# Nanobody design against Striga phosphopantothenoylcysteine decarboxylase

The nanobody covers a mixed patch of helix and loop on phosphopantothenoylcysteine decarboxylase from Striga, where charged side chains lie among hydrophobic ones and exposed backbone.

Target sequence: MDDVAIQEGERWIVVAACGSDSVRHLRELCEHLRGLGRLGHRPVNVAVVCTKSALQSLNWPPVSARGFKFYTDDELLKSMGPDKLNFPPFFGTLWNQAACLVVAPLSANTMAKVSNGMCDNLLTSFVKSWPCEGELRRPIIFCPDVGEGMWAHPVTQQQVDTLQEWGFVVKPQGSGLMADVEIIARLVGQVMGWND

Starting nanobody: QVQLVESGGGLVQAGGSLRLSCAASGSTSGILYTGWYRQAPGKQRELVATIYGRSLKAYADSVKGRFTISRDNAKNTVYLQMNSLKPEDTAVYYCRHLLDIDDDLYTYWGQGTQVTVSS

Predicted structure:
């Protein structure tokens, strides 16, 4: 059952997951992100959006019973009409009010799409239309998982550079694999100033 | 190693302007985040302006429209232009860099520069 509003004092992170081997670490990532709320007496909650490819690799049970909200591409796409503001009620609230968007893992294909401004699926449309209203802009943090071979390709480095020039936070690992989930959570906490 | 040195603080009358500089000694090729923070006596340190990644700028409501953060990559320096200063802006101002070095995260703080705004 979705609440319609974010409770006072709550902080929400949206995690969007692309299909890659690192999807197996998604639950652990969400647990580390929620752990950011232990200090400072302000809870941190996580909502997850999985692409079709991520779902095929994840086999993850519904997370709402475990303190995470879970959304799929199909679920969100069915709610989109000619007016793209027809999300499920609580996701509509997150769309406007969540503190940040974390894309982890970010696949090579999705990296190419977002760095070229494509809006051909839910995640690419999220990135291009992520609202930045409020006191501070709401950052997007990309965590690539493209593998060593693709990481070495000059186009990949150009795409990372493009995302960084647009002001996105990009945290790769030197091997081209997704950074450790503990490091991703520390990055989010430090970017948001939540590491009291 | 990276060292951050703030400069440009001082005493200024209300309504005046100051430009703070944060010069980095060492490589900042792995920069993920840059922020300006301030701390008034007896208060908690607060974020006032930030650059996410390399170019996305954001501001606290209390300084929006009056402060501008910028970066000169050639000089390895981040600036905070502070206009229309108020006595409430009196604080020690610190710059902070968050860097990715060898796949780990490192946070560097400057030692601070005092800004005092008189009535």
């Amino acid at each position: 059952m979705d609440d319609v509003a974010i409770q006072e004092g709550e902080r929400w992170i949206v995690v969007a997951a692309c299909g890659s081997d690192s999807v197996r670490h998604l639950r652990e990532l969400c647990e580390h992100l929620r752990g950011l709320g232990r200090l400072g007496h302000r809870p941190v909650n996580v909502a997850v959006v999985c692409t079709k490819s991520a779902l095929q690799s994840l086999n993850w049970p519904p997370v709402s019973a475990r303190g995470f909200k879970f959304y799929t591409d199909d679920e969100l796409l069915k709610s989109m009409g000619p007016d793209k503001l027809n999300f499920p009620p609580f996701f509509g609230t997150l769309w406007n009010q969540a503190a940040c968007l974390v894309v982890a893992p970010l696949s090579a294909n999705t990296m190419a799409k977002v760095s070229n401004g494509m809006c051909d699926n839910l995640l690419t449309s999220f990135v291009k239309s992520w609202p930045c209203e409020g006191e501070l802009r709401r950052p997007i943090i990309f965590c690539p998982d493209v593998g060593e071979g693709m990481w070495a390709h000059p186009v990949t480095q150009q795409q990372v550079d493009t995302l960084q020039e647009w002001g996105f936070v990009v945290k790769p690992q030197g091997s081209g694999l997704m950074a450790d989930v503990e490091i991703i959570a520390r990055l989010v906490g430090q970017v948001m100033g939540w590491n009291d | 190693q990276v060292q951050l040195v703030e400069s440009g603080g001082g005493l200024v009358q209300a309504g005046g302007s100051l430009r703070l500089s944060c010069a980095a000694s060492g490589s900042t090729s792995g920069i993920l985040y840059t922020g300006w923070y301030r701390q008034a006596p007896g208060k908690q340190r607060e974020l006032v302006a930030t650059i996410y990644g390399r170019s996305l700028k954001a501001y606290a409501d209390s300084v929006k429209g009056r402060f501008t953060i910028s970066r000169d990559n050639a000089k390895n320096t981040v600036y905070l232009q502070m206009n229309s200063l108020k006595p409430e802006d009196t604080a020690v101002y610190y710059c902070r860099h968050l860097l990715d070095i060898d796949d780990d995260l490192y946070t560097y703080w400057g030692q601070g520069t005092q800004v005092t705004v008189s009535s």

The patch takes in the target's E135–P139 loop, the helix bearing D161–E165, the G167–G174 stretch and the helix bearing I183–V191. Numbering is sequential along each chain, with no antibody scheme. All structures and binding changes here are computer predictions, with no laboratory measurement behind them. Each trial mutates the parent, meaning the best design so far.

## Trial 1: L32->F + L56->Q + Y59->S

The binder's L56 rests against target R137 and G167, while L32 grazes V169–K171 and L187, and Y59 grazes E135 and L136. The variant is predicted to bind far more weakly and is dropped. It has no reliable pose, so the loss cannot be traced to any one mutation.

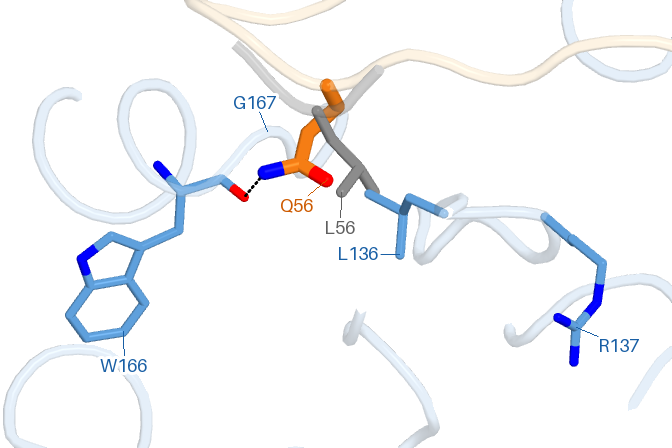
L56->Q beside target R137 and G167, with the old side chain gray, the new one orange and target residues blue. These views use one predicted model apiece and draw its polar contacts as dashes; the text follows the consensus of the predictions, so the two can differ.

## Trial 2: R54->E + R96->K

Binder R54 forms salt bridges with target D161 and E165 and hydrogen-bonds to Q164; R96 bonds to the Q190 backbone. The pair comes out far behind in the prediction, with no dependable pose, and the parent stays. Glutamate facing an acidic helix plausibly causes repulsion, though the shorter lysine may also miss Q190.

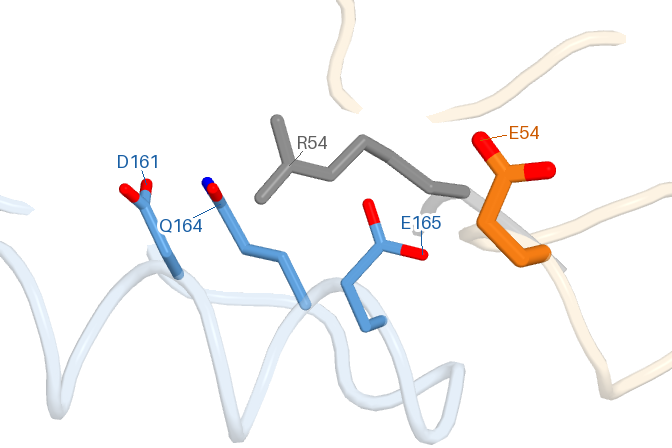
R54->E, overlaid on the parent's pose, with target D161, Q164 and E165.

## Trial 3: G53->A + A58->G + D104->G

Binder G53 only skims target Q164 and G167–V169, A58 lies against L136 and R137, and D104 pairs with R186. These mutations are predicted to boost binding, and all enter the parent.

A53 now packs against Q164 and G167, and binder L32 settles onto V169. G58 makes only faint contact, and G104 gives up the salt bridge. The added methyl at 53 may fill a small gap, though its contribution is not isolated.

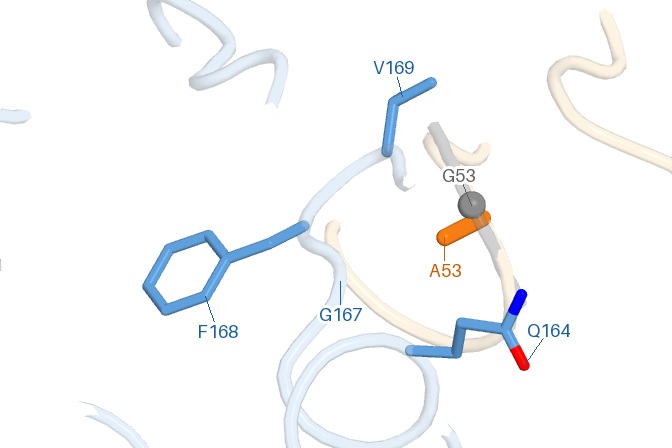
G53->A with target Q164, G167, F168 and V169.

## Trial 4: Y52->S + L56->M + G58->Y

Binder Y52 spans target R137, P139 and V191, L56 meets R137 and G167, and G58 brushes L136 and R137. Predicted binding falls sharply, and the variant is discarded. No pose is trustworthy, but losing the ring at 52 or crowding the loop at 58 could be responsible.

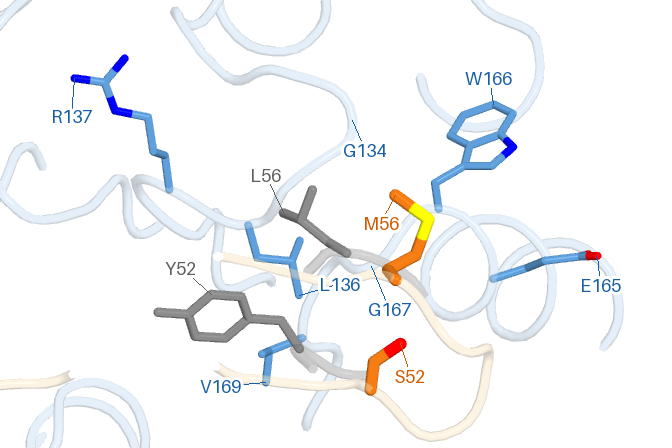
L56->M and Y52->S near target R137, G167 and V169.

## Trial 5: Y33->T + Y52->W

Both binder tyrosines touch target V191, and Y52 also reaches R137 and P139. This variant is predicted to bind much more tightly and becomes the parent.

T33 keeps the V191 contact. W52 lies along R137–P139 and hydrogen-bonds to the V191 backbone, while binder D103 gains a backbone hydrogen bond with K171. The indole offers a broad face and a donor, and the smaller residue at 33 may make room for it.

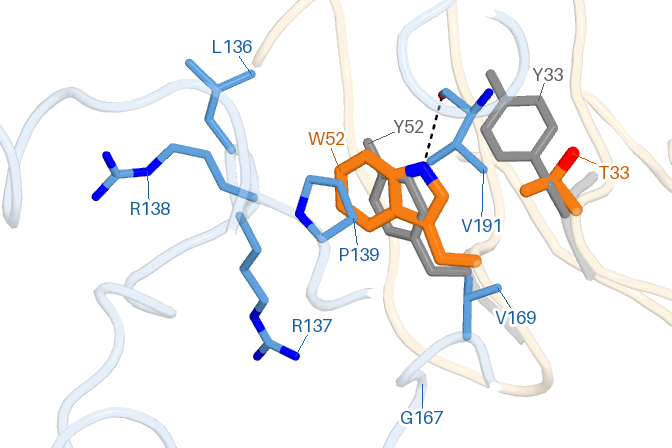
Y52->W and Y33->T with target R137, R138, P139 and V191.

## Trial 6: Y59->F + D103->E

Binder Y59 has no stable target contact, whereas D103 hydrogen-bonds with K171 and the G174 backbone and leans on Q173. The change is predicted to diminish binding greatly and is not kept. The pose is unresolved, but glutamate's extra methylene may spoil a hydrogen-bond geometry that suits aspartate.

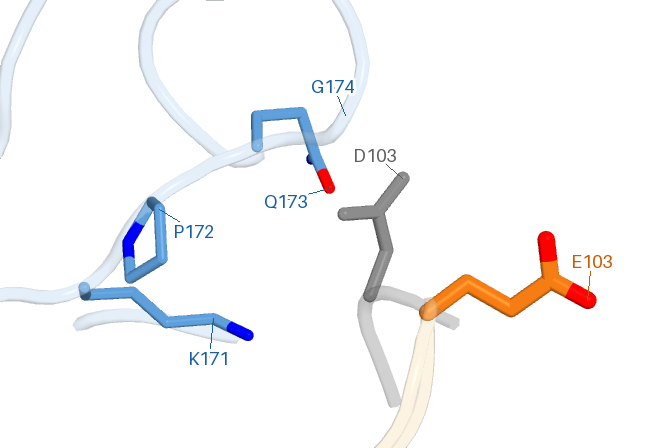
D103->E beside target K171, Q173 and G174.

## Trial 7: T33->M + W52->Y + Y59->K

Binder T33 touches target V191, W52 covers R137–P139 and bonds to the V191 backbone, and Y59 lacks a steady partner. The combination comes out ahead in the prediction and is carried forward.

M33 stays on V191, and Y52 contacts R137, P139, G167, V169 and V191. K59 packs against R137 and hydrogen-bonds to its backbone. Binder S55 trades its bond to the E165 backbone for one to Q164, while R54 loses its packing on E165, and A53 on F168. Lysine's long, flexible donor may anchor the loop, although all three mutations share the result.

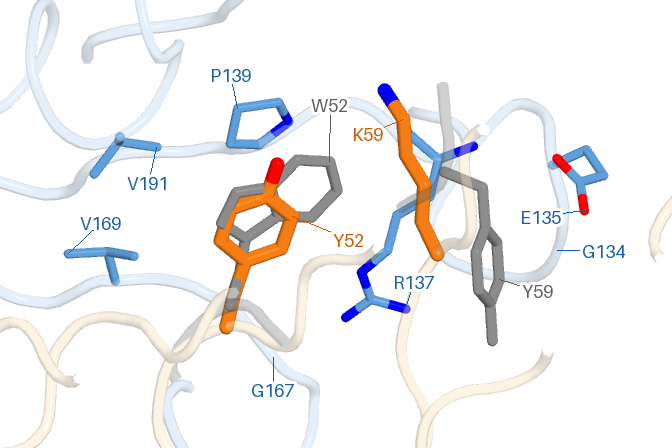
W52->Y and Y59->K with target R137, P139, G167, V169 and V191.

## Trial 8: Y52->E + A53->L + L105->Q

Binder Y52 bridges target P139, V169 and V191, A53 fits against Q164 and G167, and L105 nestles among K171, I183, R186 and L187. The variant is predicted to bind far more weakly and is set aside. Its placement is uncertain; polar groups on greasy patches and extra bulk at 53 are all possible causes.

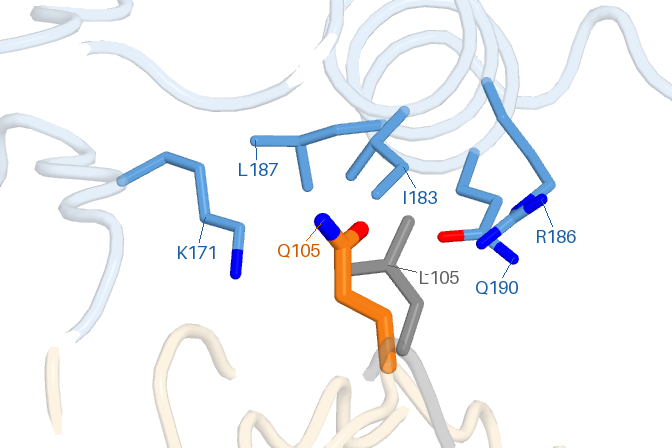
L105->Q among target K171, I183, R186 and L187.

## Trial 9: Y52->V + A53->S

Binder Y52 stretches from target R137 to V191, and its neighbor A53 touches Q164 and G167. The pair comes out behind in the prediction, so the parent stands.

V52 reaches only V191. S53 hydrogen-bonds to the Q164 and F168 backbones and binder S55 bonds to E165 and G167, but R54 and S55 lose their backbone pairing with Q164, and L32 leaves V169. The new bonds apparently cannot replace the ring's broad coverage and that pairing.

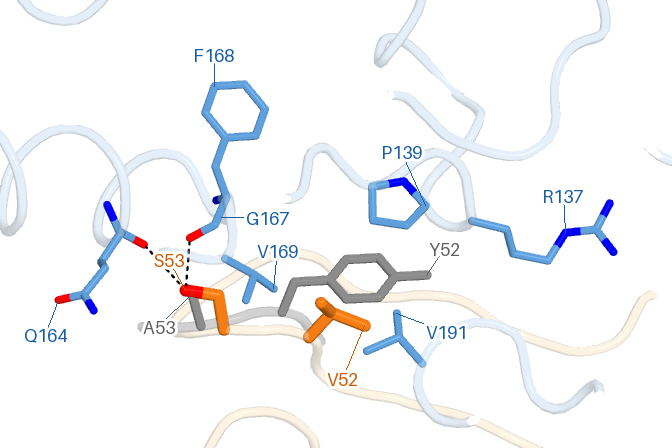
Y52->V and A53->S with target P139, Q164, F168 and V191.

## Trial 10: R54->Y + S55->G + D100->L

Binder R54 and D100 form salt bridges with target D161 and K171, respectively, and R54 and S55 pair with the Q164 backbone. Binding is predicted to drop steeply, and the parent is retained. No reliable pose emerges, but removing complementary charge at both sites is a likely cost.

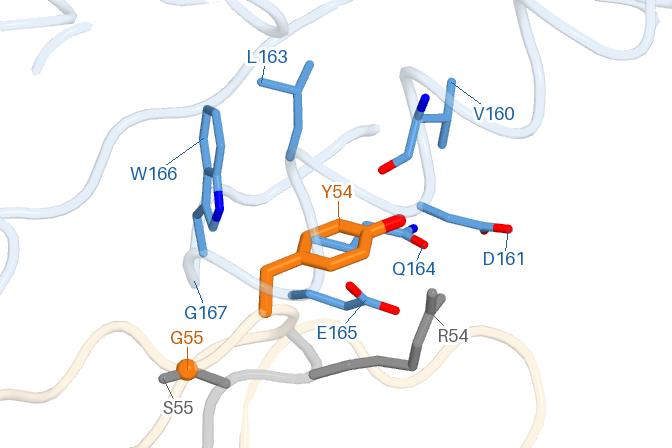
R54->Y and S55->G, overlaid on the parent's pose, with target D161, Q164 and E165.

## Trial 11: S29->F + A53->G + K59->Y

Binder S29 has no lasting contact, A53 sits against target Q164 and G167, and K59 holds the R137 backbone. The variant falls far behind in the prediction and is dropped. Its pose is undefined, though the reversions at 53 and 59 both remove side chains that engaged the target.

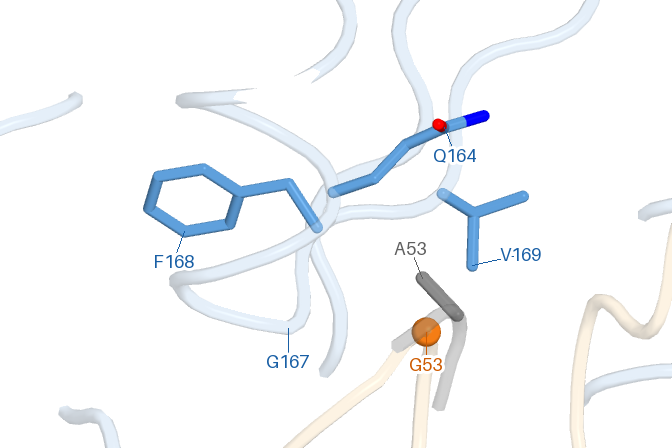
A53->G with target Q164, G167, F168 and V169.

## Trial 12: L98->P + L105->G

Binder L98 rests on target Q190, and L105 lies between K171 and the I183–L187 helix face. Replacing both is predicted to diminish binding severely, leaving the parent in place. With no credible pose, one can only infer that glycine strips away packing, while proline may distort CDR3.

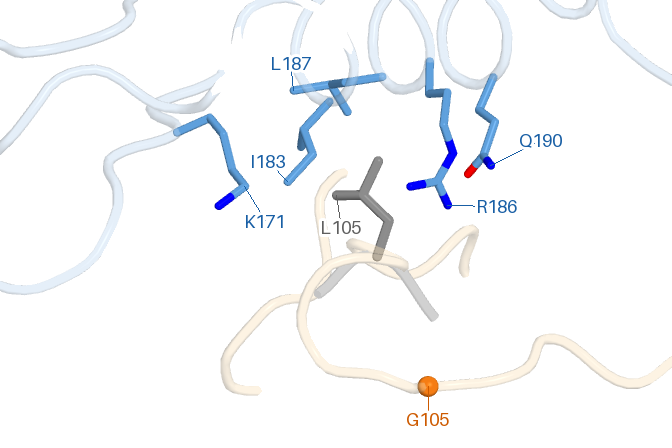
L105->G, overlaid on the parent's pose, with target K171, I183, R186 and L187.

## Trial 13: S29->F + K59->Y

Binder S29 makes no steady contact, and K59 both packs against and hydrogen-bonds to target R137. The variant is predicted to bind much more weakly and is not adopted, so trial 11's loss need not have come from A53->G.

F29 finds no partner, and Y59 merely skims E135 and L136. Binder Y52 loses G167 and V169, and S55 slips from Q164 back to E165. New packing by L47 and R54 does not compensate. This suggests that K59 helps seat CDR2, although an indirect effect of F29 remains possible.

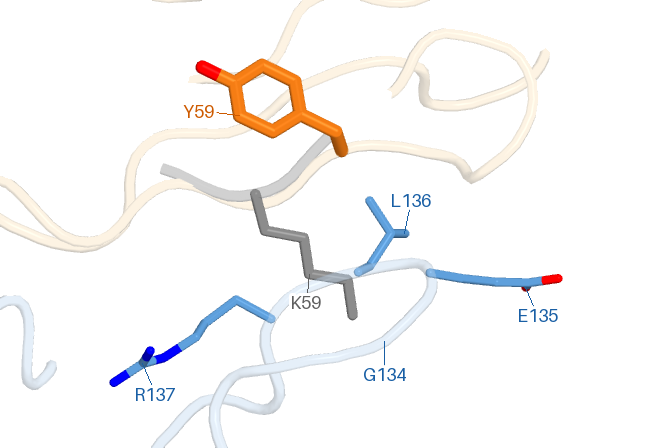
K59->Y beside target E135, L136 and R137.

## Trial 14: L32->F + A53->V + D103->N

Binder L32 touches target V169, A53 meets Q164 and G167, and D103 engages K171, Q173 and G174. The prediction puts this variant far behind, without a settled pose, and it is discarded. Larger residues at 32 and 53 may crowd the interface, and asparagine removes a negative charge near K171.

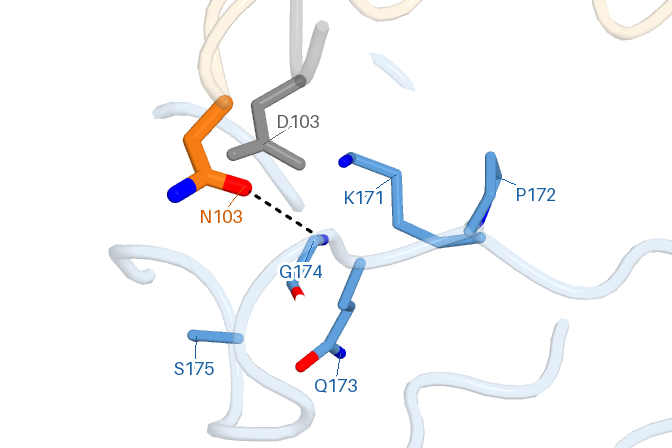
D103->N with target K171, Q173 and G174.

## Trial 15: K57->I + D103->H + L105->G

Binder K57 has no stable partner, while D103 and L105 both contact target K171, extending toward G174 and L187, respectively. Much weaker binding is predicted, and the parent is unchanged. The pose is too uncertain to read, but disrupting both CDR3 contacts seems a likelier cause than the change at 57.

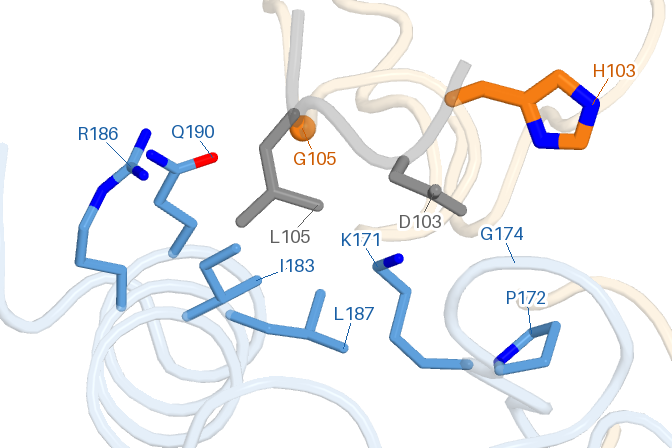
L105->G and D103->H, overlaid on the parent's pose, with target K171, G174, I183 and L187.

## Trial 16: L32->V + S55->R

Binder L32 packs against target V169, and S55 pairs with Q164 through the backbone. The variant is predicted to bind more weakly and is not kept.

V32 touches V169 and L187. R55 keeps the Q164 pairing, forms a salt bridge with E133 and bonds to the C132 and W166 backbones, but sits close to positively charged R137. Binder K59 loses its R137 packing, and D103 exchanges its backbone-mediated bonds for a K171 salt bridge. Repulsion and these shifts may outweigh the added contacts.

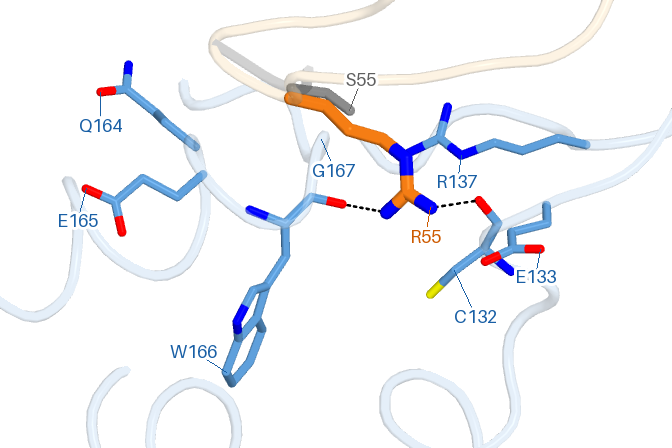
S55->R with target C132, E133, R137 and W166.

## The resulting design

The best design comes from trial 7 and differs from the start by Y33->M + G53->A + A58->G + Y59->K + D104->G. It has a confidently modelled interface and is predicted to bind much more tightly than the starting nanobody.

Final nanobody: QVQLVESGGGLVQAGGSLRLSCAASGSTSGILMTGWYRQAPGKQRELVATIYARSLKGKADSVKGRFTISRDNAKNTVYLQMNSLKPEDTAVYYCRHLLDIDDGLYTYWGQGTQVTVSS

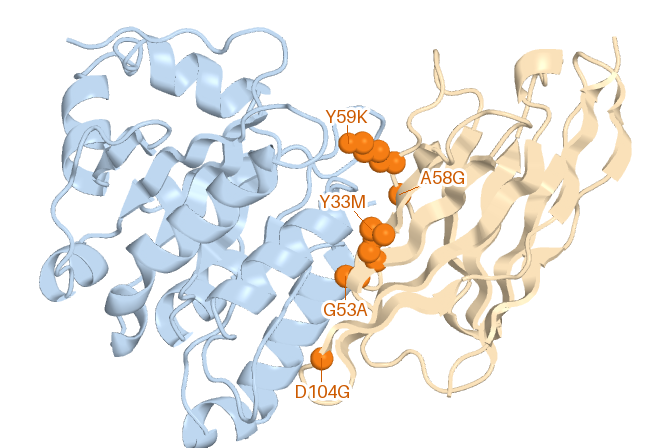
The whole final complex, with the target pale blue, the binder pale orange and side chains that differ from the start as orange spheres.

## What this target wants

Every trial combines mutations, so preferences at single positions are inferences. In CDR2, the predictions favor tyrosine or tryptophan at binder position 52 over target P139 and V191, and a small alanine at 53 against Q164 and G167. They also favor R54 facing D161, S55 pairing with the Q164 backbone, and K59 reaching the R137 backbone. In CDR1, L32 covers target V169, and methionine or threonine at 33 meets V191.

In CDR3, the favored designs keep binder D100 and D103 around target K171, L105 against I183 and L187, and R96 and L98 at Q190. The salt bridge from binder D104 to target R186 appears dispensable.

The predictions disfavor variants with a nonaromatic residue at 52, bulk at 53, arginine at 55, or replacements for R54, D103 or L105. Extra polar contacts do not ensure a predicted gain when they unsettle the existing packing and backbone hydrogen bonds.